Minibinder variants against a bacterial plasmid stabilization protein

Target, plasmid stabilization protein: MAGRRREVIWTLQAQAMLDAAISYIAEDSLPAARRMLERALEAAASLAILSERGRIVPEMEMPAIREIFVGRYRLIYEVRETTIEVLVFLHGARDFARWQQSVKESG

Starting binder: QGLLGTMRKLFYLHIAGLLKRQRKAFRKKMDAFIEKWKDKDASFEYKAVREYLAIMDDLAAVAARNAATGESAEDDN

The predicted pose of the binder on its target:
Amino acid sequence: MAGRRREVIWTLQAQAMLDAAISYIAEDSLPAARRMLERALEAAASLAILSERGRIVPEMEMPAIREIFVGRYRLIYEVRETTIEVLVFLHGARDFARWQQSVKESG
Amino acid sequence: QGLLGTMRKLFYLHIAGLLKRQRKAFRKKMDAFIEKWKDKDASFEYKAVREYLAIMDDLAAVAARNAATGESAEDDN
Repeated sequence: MAGRRREVIWTLQAQAMLDAAISYIAEDSLPAARRMLERALEAAASLAILSERGRIVPEMEMPAIREIFVGRYRLIYEVRETTIEVLVFLHGARDFARWQQSVKESG
Repeated sequence: QGLLGTMRKLFYLHIAGLLKRQRKAFRKKMDAFIEKWKDKDASFEYKAVREYLAIMDDLAAVAARNAATGESAEDDN
């Protein structure tokens, strides 16, 4: 259990959301944007070994879907057998509801 | 586009205040980093994150040194 290494993969949606978040912060502060990017990348990378460090997403109650907070952003990911998939990088409950709706319409 | 695109974009925003020679040197480092990791954009390894942050740390140190000496990008010309 402990010590299993997983490959961390960012979905296209998660990549786009991170880019948008960093660009938004950079309009106010380049140092803050750099710190946020650093924290987000390091947090995601840590999941390769510490895959279960995040809490189960309370809105979903699915043990494989977990989150870690990076500042006020939620980094939500799925633990799979050999991979970690970073699903989204979102701010606030409204963004979560919007994401949940898009997942249901895809399914 | 992608994680490498976000990294590169933020890097370019940070070098704008450096001296001309410093900007050229850091662009070369970032170009090499992008080339090394371009086939891994969606599935980033911890090593890649560490390499990027090392470039950004070096950049910050150079910027701090420039501020301490009073030099700016205009003074390099």

All structures and outcomes described here were computed predictions, not experimental measurements.

1. The first mutant combined K9->I and Y52->H. In the starting binder, K9 in helix 1 formed a salt bridge with target D19 and a hydrogen bond to S23, while Y52 in helix 3 rested on target L37. The predicted binding verdict was strongly unfavorable, leaving the start as the incumbent. No reliable bound arrangement emerged. A hydrophobic group beside an aspartate, or a more polar ring against a leucine, may have been responsible.

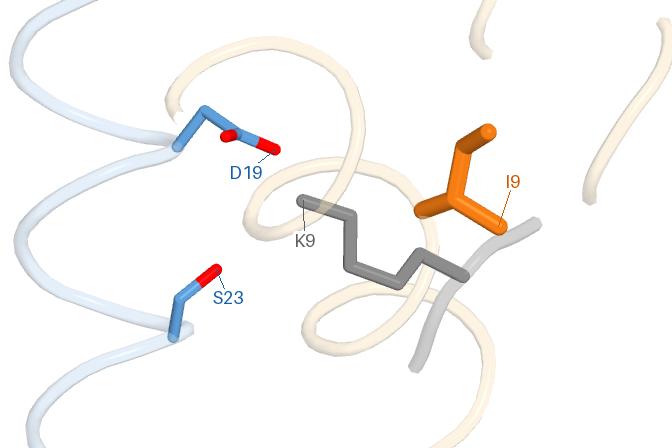
K9->I overlaid on the earlier pose, with the old side chain gray, the new one orange, and target D19 and S23 blue. Each close-up shows one of several predicted models, with close polar atoms joined by dashes; the discussion ignores those that don't recur across predictions.

2. G2->T altered a loop residue that grazed target Q15, and Y46->V a helix 3 residue lying against target A45. With both applied, binding was predicted to be greatly reduced. The binder could not be placed with confidence. Short, branched valine may have lacked the necessary reach, or the loop may have needed glycine's flexibility.

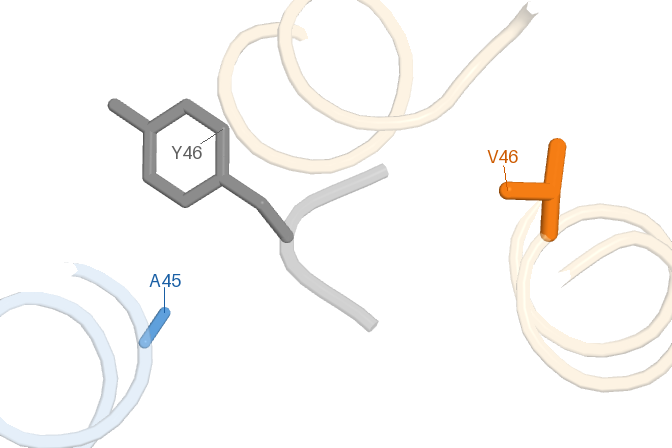
Y46->V overlaid on the earlier pose, with target A45.

3. A42->N and S43->M changed neighboring loop residues. A42 shared a backbone hydrogen bond with target W10, and S43 touched and hydrogen-bonded to target E7. The pair was predicted to leave complex formation essentially unaffected and was not kept. N42 preserved the backbone bond, which requires no particular side chain. M43 touched E7 without a hydrogen bond, suggesting that bond mattered little.

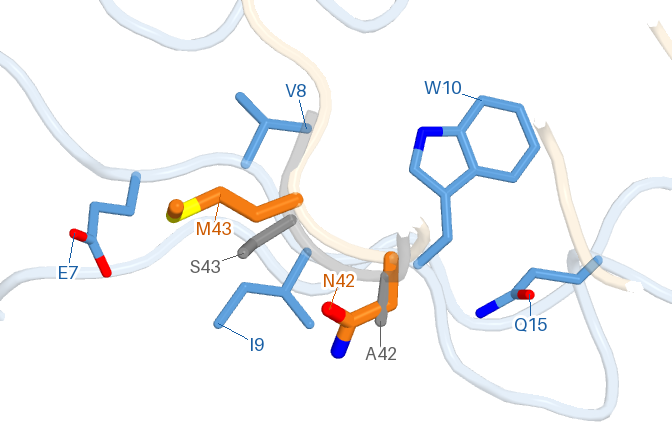
A42->N and S43->M, with target E7, V8, I9 and W10.

4. T6->R and L10->I both fell in helix 1. T6 hydrogen-bonded to target D19 and touched I22 and L37, while L10 nestled among target I22, A33, R34 and L37. Against the incumbent, the prediction was far worse, with no dependable complex. Arginine may have been too bulky, or isoleucine's branching may have fitted the hydrophobic patch poorly.

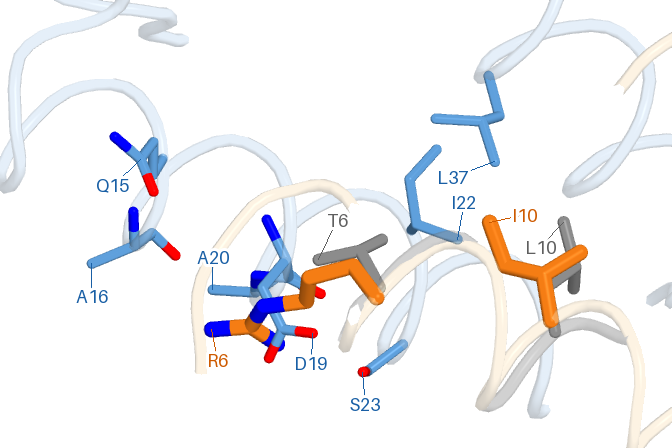
T6->R and L10->I overlaid on the earlier pose, with target D19, I22 and L37.

5. L10->Y replaced the same leucine, and S43->Y the loop serine beside target E7. Compared with the incumbent, they produced much looser predicted binding. The binder's placement was uncertain. A large, hydroxyl-bearing ring plausibly crowded the patch around target I22 and L37, although the loop replacement could have contributed.

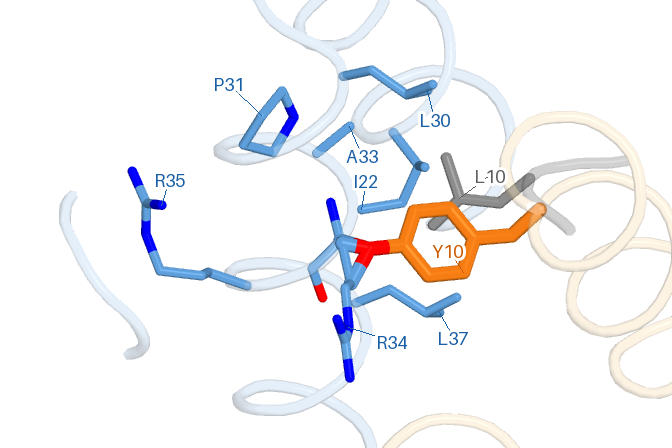
L10->Y, with target I22, A33, R34 and L37.

6. Y46->M and L59->V lay in helix 3, where Y46 touched target A45 and L59 had no consistent partner on the target. They yielded a binder expected to grip more firmly, which became the incumbent. M46 still touched A45, and V59 made no lasting contact. Long, flexible, nonpolar methionine may have settled better over the small alanine, but neither replacement was tested alone.

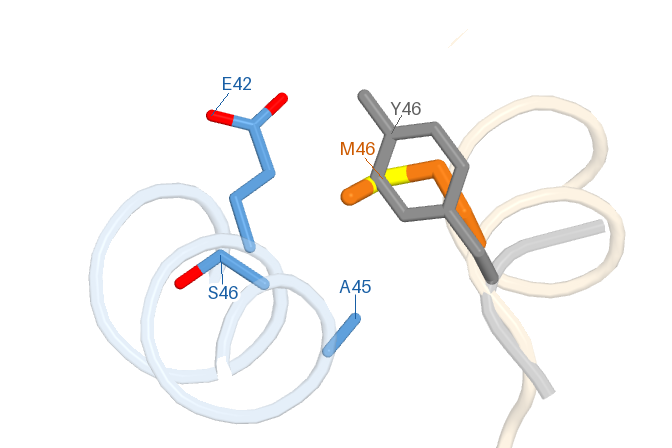
Y46->M, with target E42, A45 and S46.

7. K9->F removed the lysine bonded to target D19 and S23, and Y52->W enlarged the ring on target L37. The computed binding verdict was strongly unfavorable, and no convincing complex formed. As in mutant 1, a hydrophobic side chain may have been unwelcome beside polar target residues, though position 52 had again changed with it.

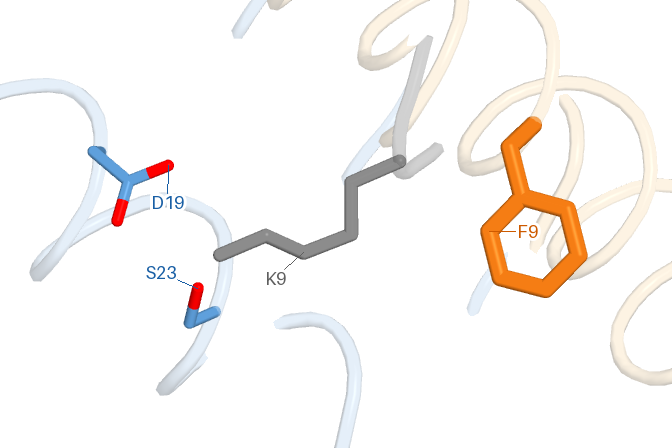
K9->F overlaid on the earlier pose, with target D19 and S23.

8. E45->D shortened a loop residue with no stable target contact, and L53->P replaced a helix 3 leucine lying against target E38 and E42. With both applied, predicted binding was enhanced, and this mutant became the incumbent. D45 brushed target A45, while P53 touched target E38 and made a backbone hydrogen bond to R34. Binder T6 also picked up contact with target L37, and V49 with target E42. Proline usually strains helices, so any benefit at 53 perhaps came from removing a bulky hydrophobic group from an acidic surface. The two replacements were not separated.

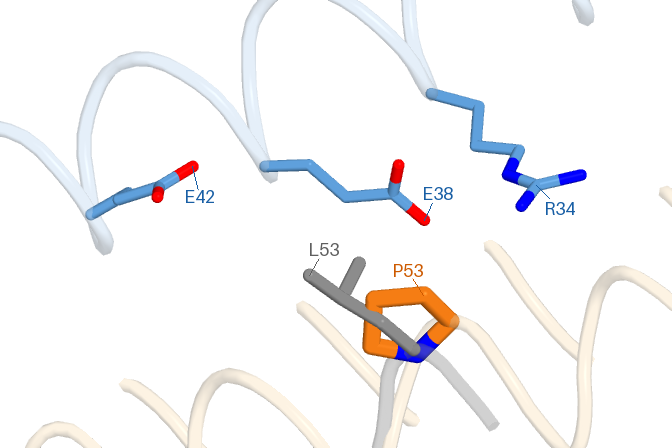
L53->P, with target R34, E38 and E42.

9. P53->S replaced the new proline next to target R34 and E38. It was predicted to favor complex formation and was carried forward. S53 retained the backbone bond to R34 and added a hydrogen bond to E38. A small hydroxyl side chain probably suited the carboxylate, and removing proline may also have eased the helix.

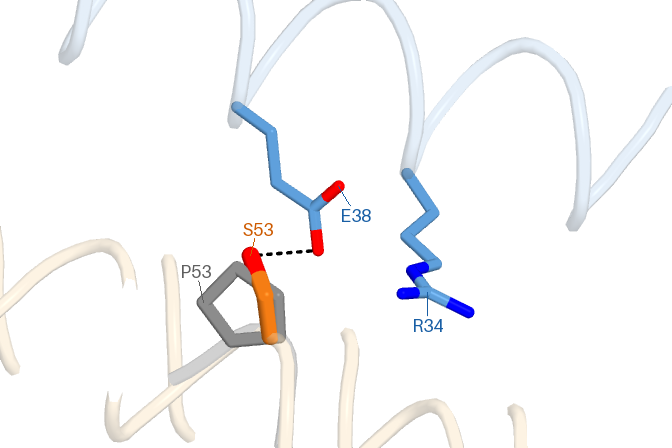
P53->S, with target R34 and E38.

10. L3->Y changed a helix 1 leucine touching target W10, Q15 and L41, and M46->K the methionine now against target E42 and A45. Relative to the incumbent, the prediction was far worse. Y3 retained only L41 and K46 only A45, while binder M7 lost target L41. Hydrogen bonds gained from binder G2, S43 and F44 to target Q15, E7 and V8, respectively, did not compensate. Poorer nonpolar packing from either replacement was a likely cause.

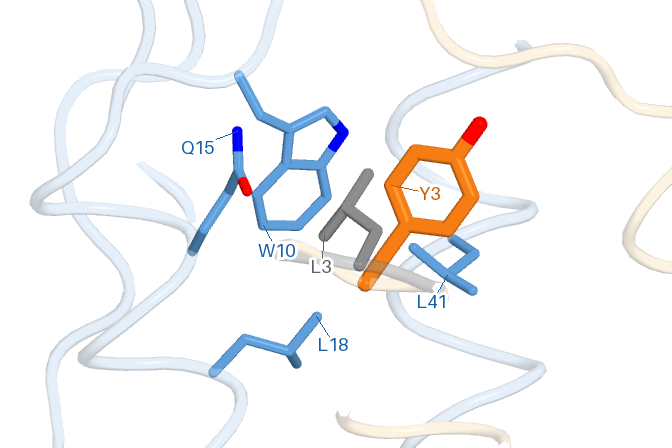
L3->Y, with target W10, Q15, L18 and L41.

11. M7->E and M56->A removed two methionines, the first in helix 1 against target L41 and the second in helix 3 along target R34. Together they produced much looser modelled binding than the incumbent. No trustworthy placement was found. Burying a charge against leucine could have been costly, as could losing a long side chain's support for the arginine.

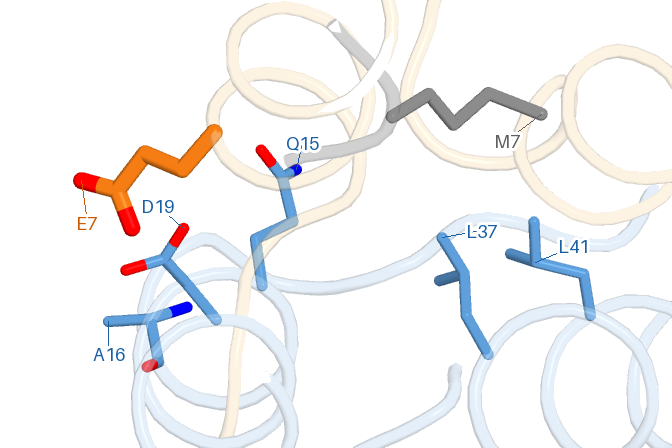
M7->E overlaid on the earlier pose, with target D19, L37 and L41.

12. Y52->W, this time alone, replaced the tyrosine on target L37. The resulting binder was expected to grip about as firmly as the incumbent and was not kept. W52 touched target R34, L37 and E38, and binder S43 regained its contact and hydrogen bond with target E7, without evident benefit. This tolerance pointed to K9->F as the likelier problem in mutant 7, although the background had since changed.

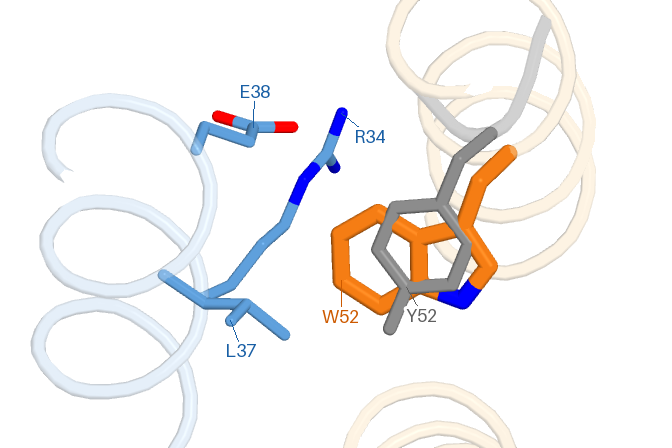
Y52->W, with target R34, L37 and E38.

13. H14->F replaced a helix 1 histidine that touched target L30 and hydrogen-bonded to its backbone, while Y52->G removed the ring on target L37. The predicted binding verdict was strongly unfavorable. F14 still touched L30 but lacked the bond, and G52 made no lasting contact. Binder L3 lost its packing with target Q15, as did T6 with target D19 and L37, though binder F44 reached target L41. The missing bond, the missing ring or glycine's weak helix preference may have unsettled the interface.

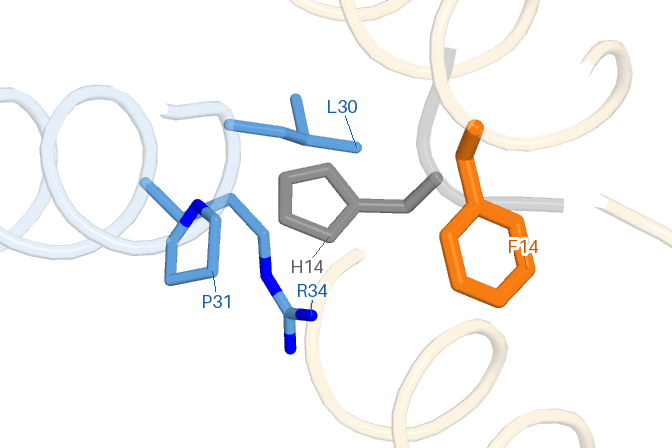
H14->F, with target L30, P31 and R34.

14. L3->Q put a polar amide in place of the leucine against target W10, Q15 and L41. With it applied, predicted binding was reduced. Q3 met the same partners, but binder M7 lost target L41, while binder S43 and V49 gained target E7 and E38, respectively. The largely hydrophobic site presumably preferred leucine, which has no polar group to strip of water.

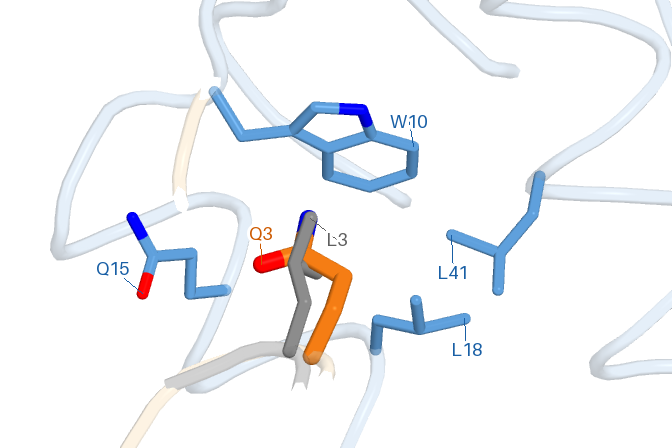
L3->Q, with target W10, Q15, L18 and L41.

15. Q1->N shortened the binder's first residue, which had no regular contact with the target. It was predicted to leave complex formation about the same, and the incumbent stayed. N1 likewise found no steady partner, consistent with a conservative replacement at a loose chain end.

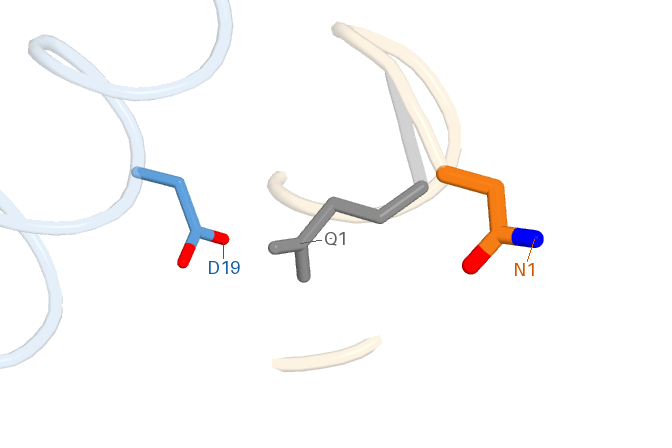
Q1->N, with target D19.

16. K9->N replaced the lysine that formed a salt bridge with target D19 and a hydrogen bond to S23. The prediction was roughly equivalent to that for the incumbent, which was retained. N9 only skimmed D19. The lysine's bonds therefore seemed dispensable, so any harm at this position in mutants 1 and 7 more likely came from hydrophobicity or shape than from lost charge.

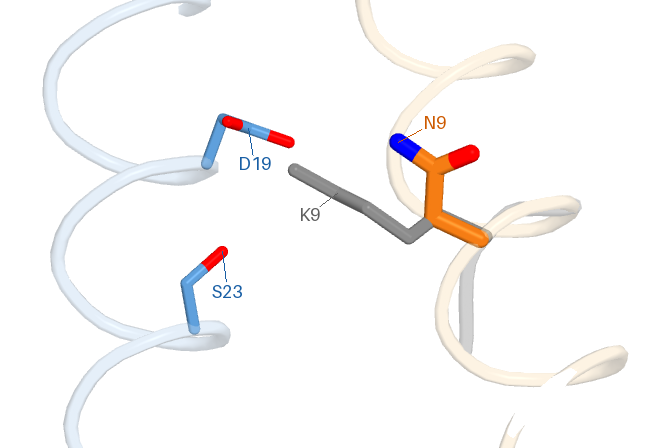
K9->N, with target D19 and S23.

17. Y52->F removed the hydroxyl from the ring resting on target L37. It produced about the same predicted binding as the incumbent and was not adopted. F52 stayed on L37, while binder S43 gained contact with target E7 and binder M7 lost target L41. The hydrophobic ring apparently mattered more than its hydroxyl.

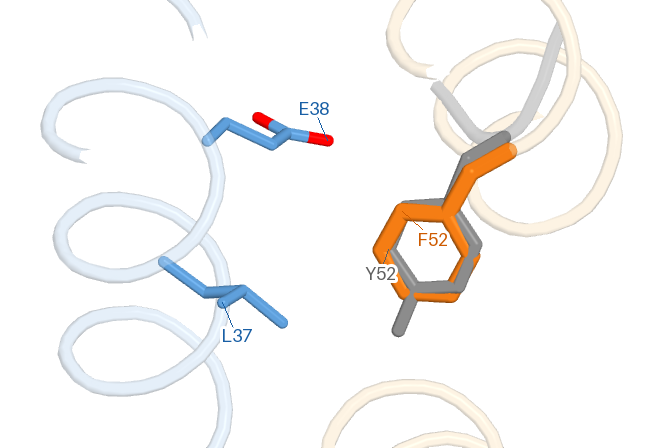
Y52->F, with target L37 and E38.

The best design overall was mutant 9, which carried E45->D, Y46->M, L53->S and L59->V relative to the start. It was predicted to be far better than the starting binder, with a confidently modelled interface.

Final binder: QGLLGTMRKLFYLHIAGLLKRQRKAFRKKMDAFIEKWKDKDASFDMKAVREYSAIMDDVAAVAARNAATGESAEDDN

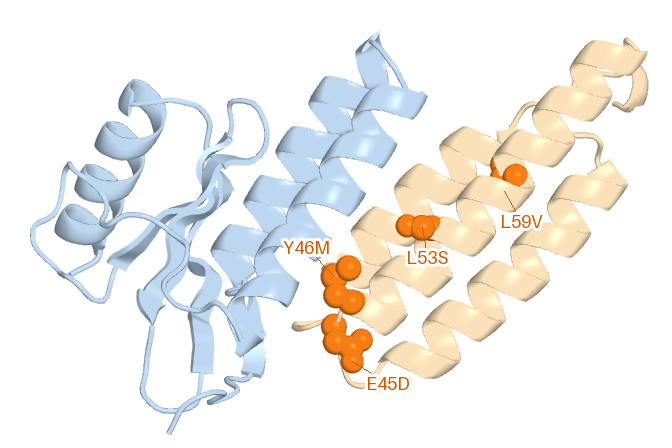
The final complex, with the target pale blue, the binder pale orange, and side chains that differ from the start as orange spheres.

The predictions favored a binder that covered the target's hydrophobic helical face with L3, M7, L10 and L13 from helix 1 and M46, V49 and Y52 from helix 3. Leucine was preferred to glutamine at position 3, and tyrosine, phenylalanine and tryptophan served about equally at 52. Position 53 did best with a small, polar serine facing target E38, while position 9 accepted lysine or asparagine. The favored design also kept hydrogen bonds from T6 to target D19, from H14 to the target L30 backbone, and between the backbones of A42 and target W10. Binder M56 lay along target R34, with which D57 formed a salt bridge.

The predictions argued against arginine at binder position 6, charged residues at 7 or 46, valine at 46, hydrophobic residues at 9, tyrosine at 3 or 10, isoleucine at 10, phenylalanine at 14, histidine or glycine at 52, and alanine at 56. Each of these appeared only alongside another replacement, so its individual cost remained uncertain.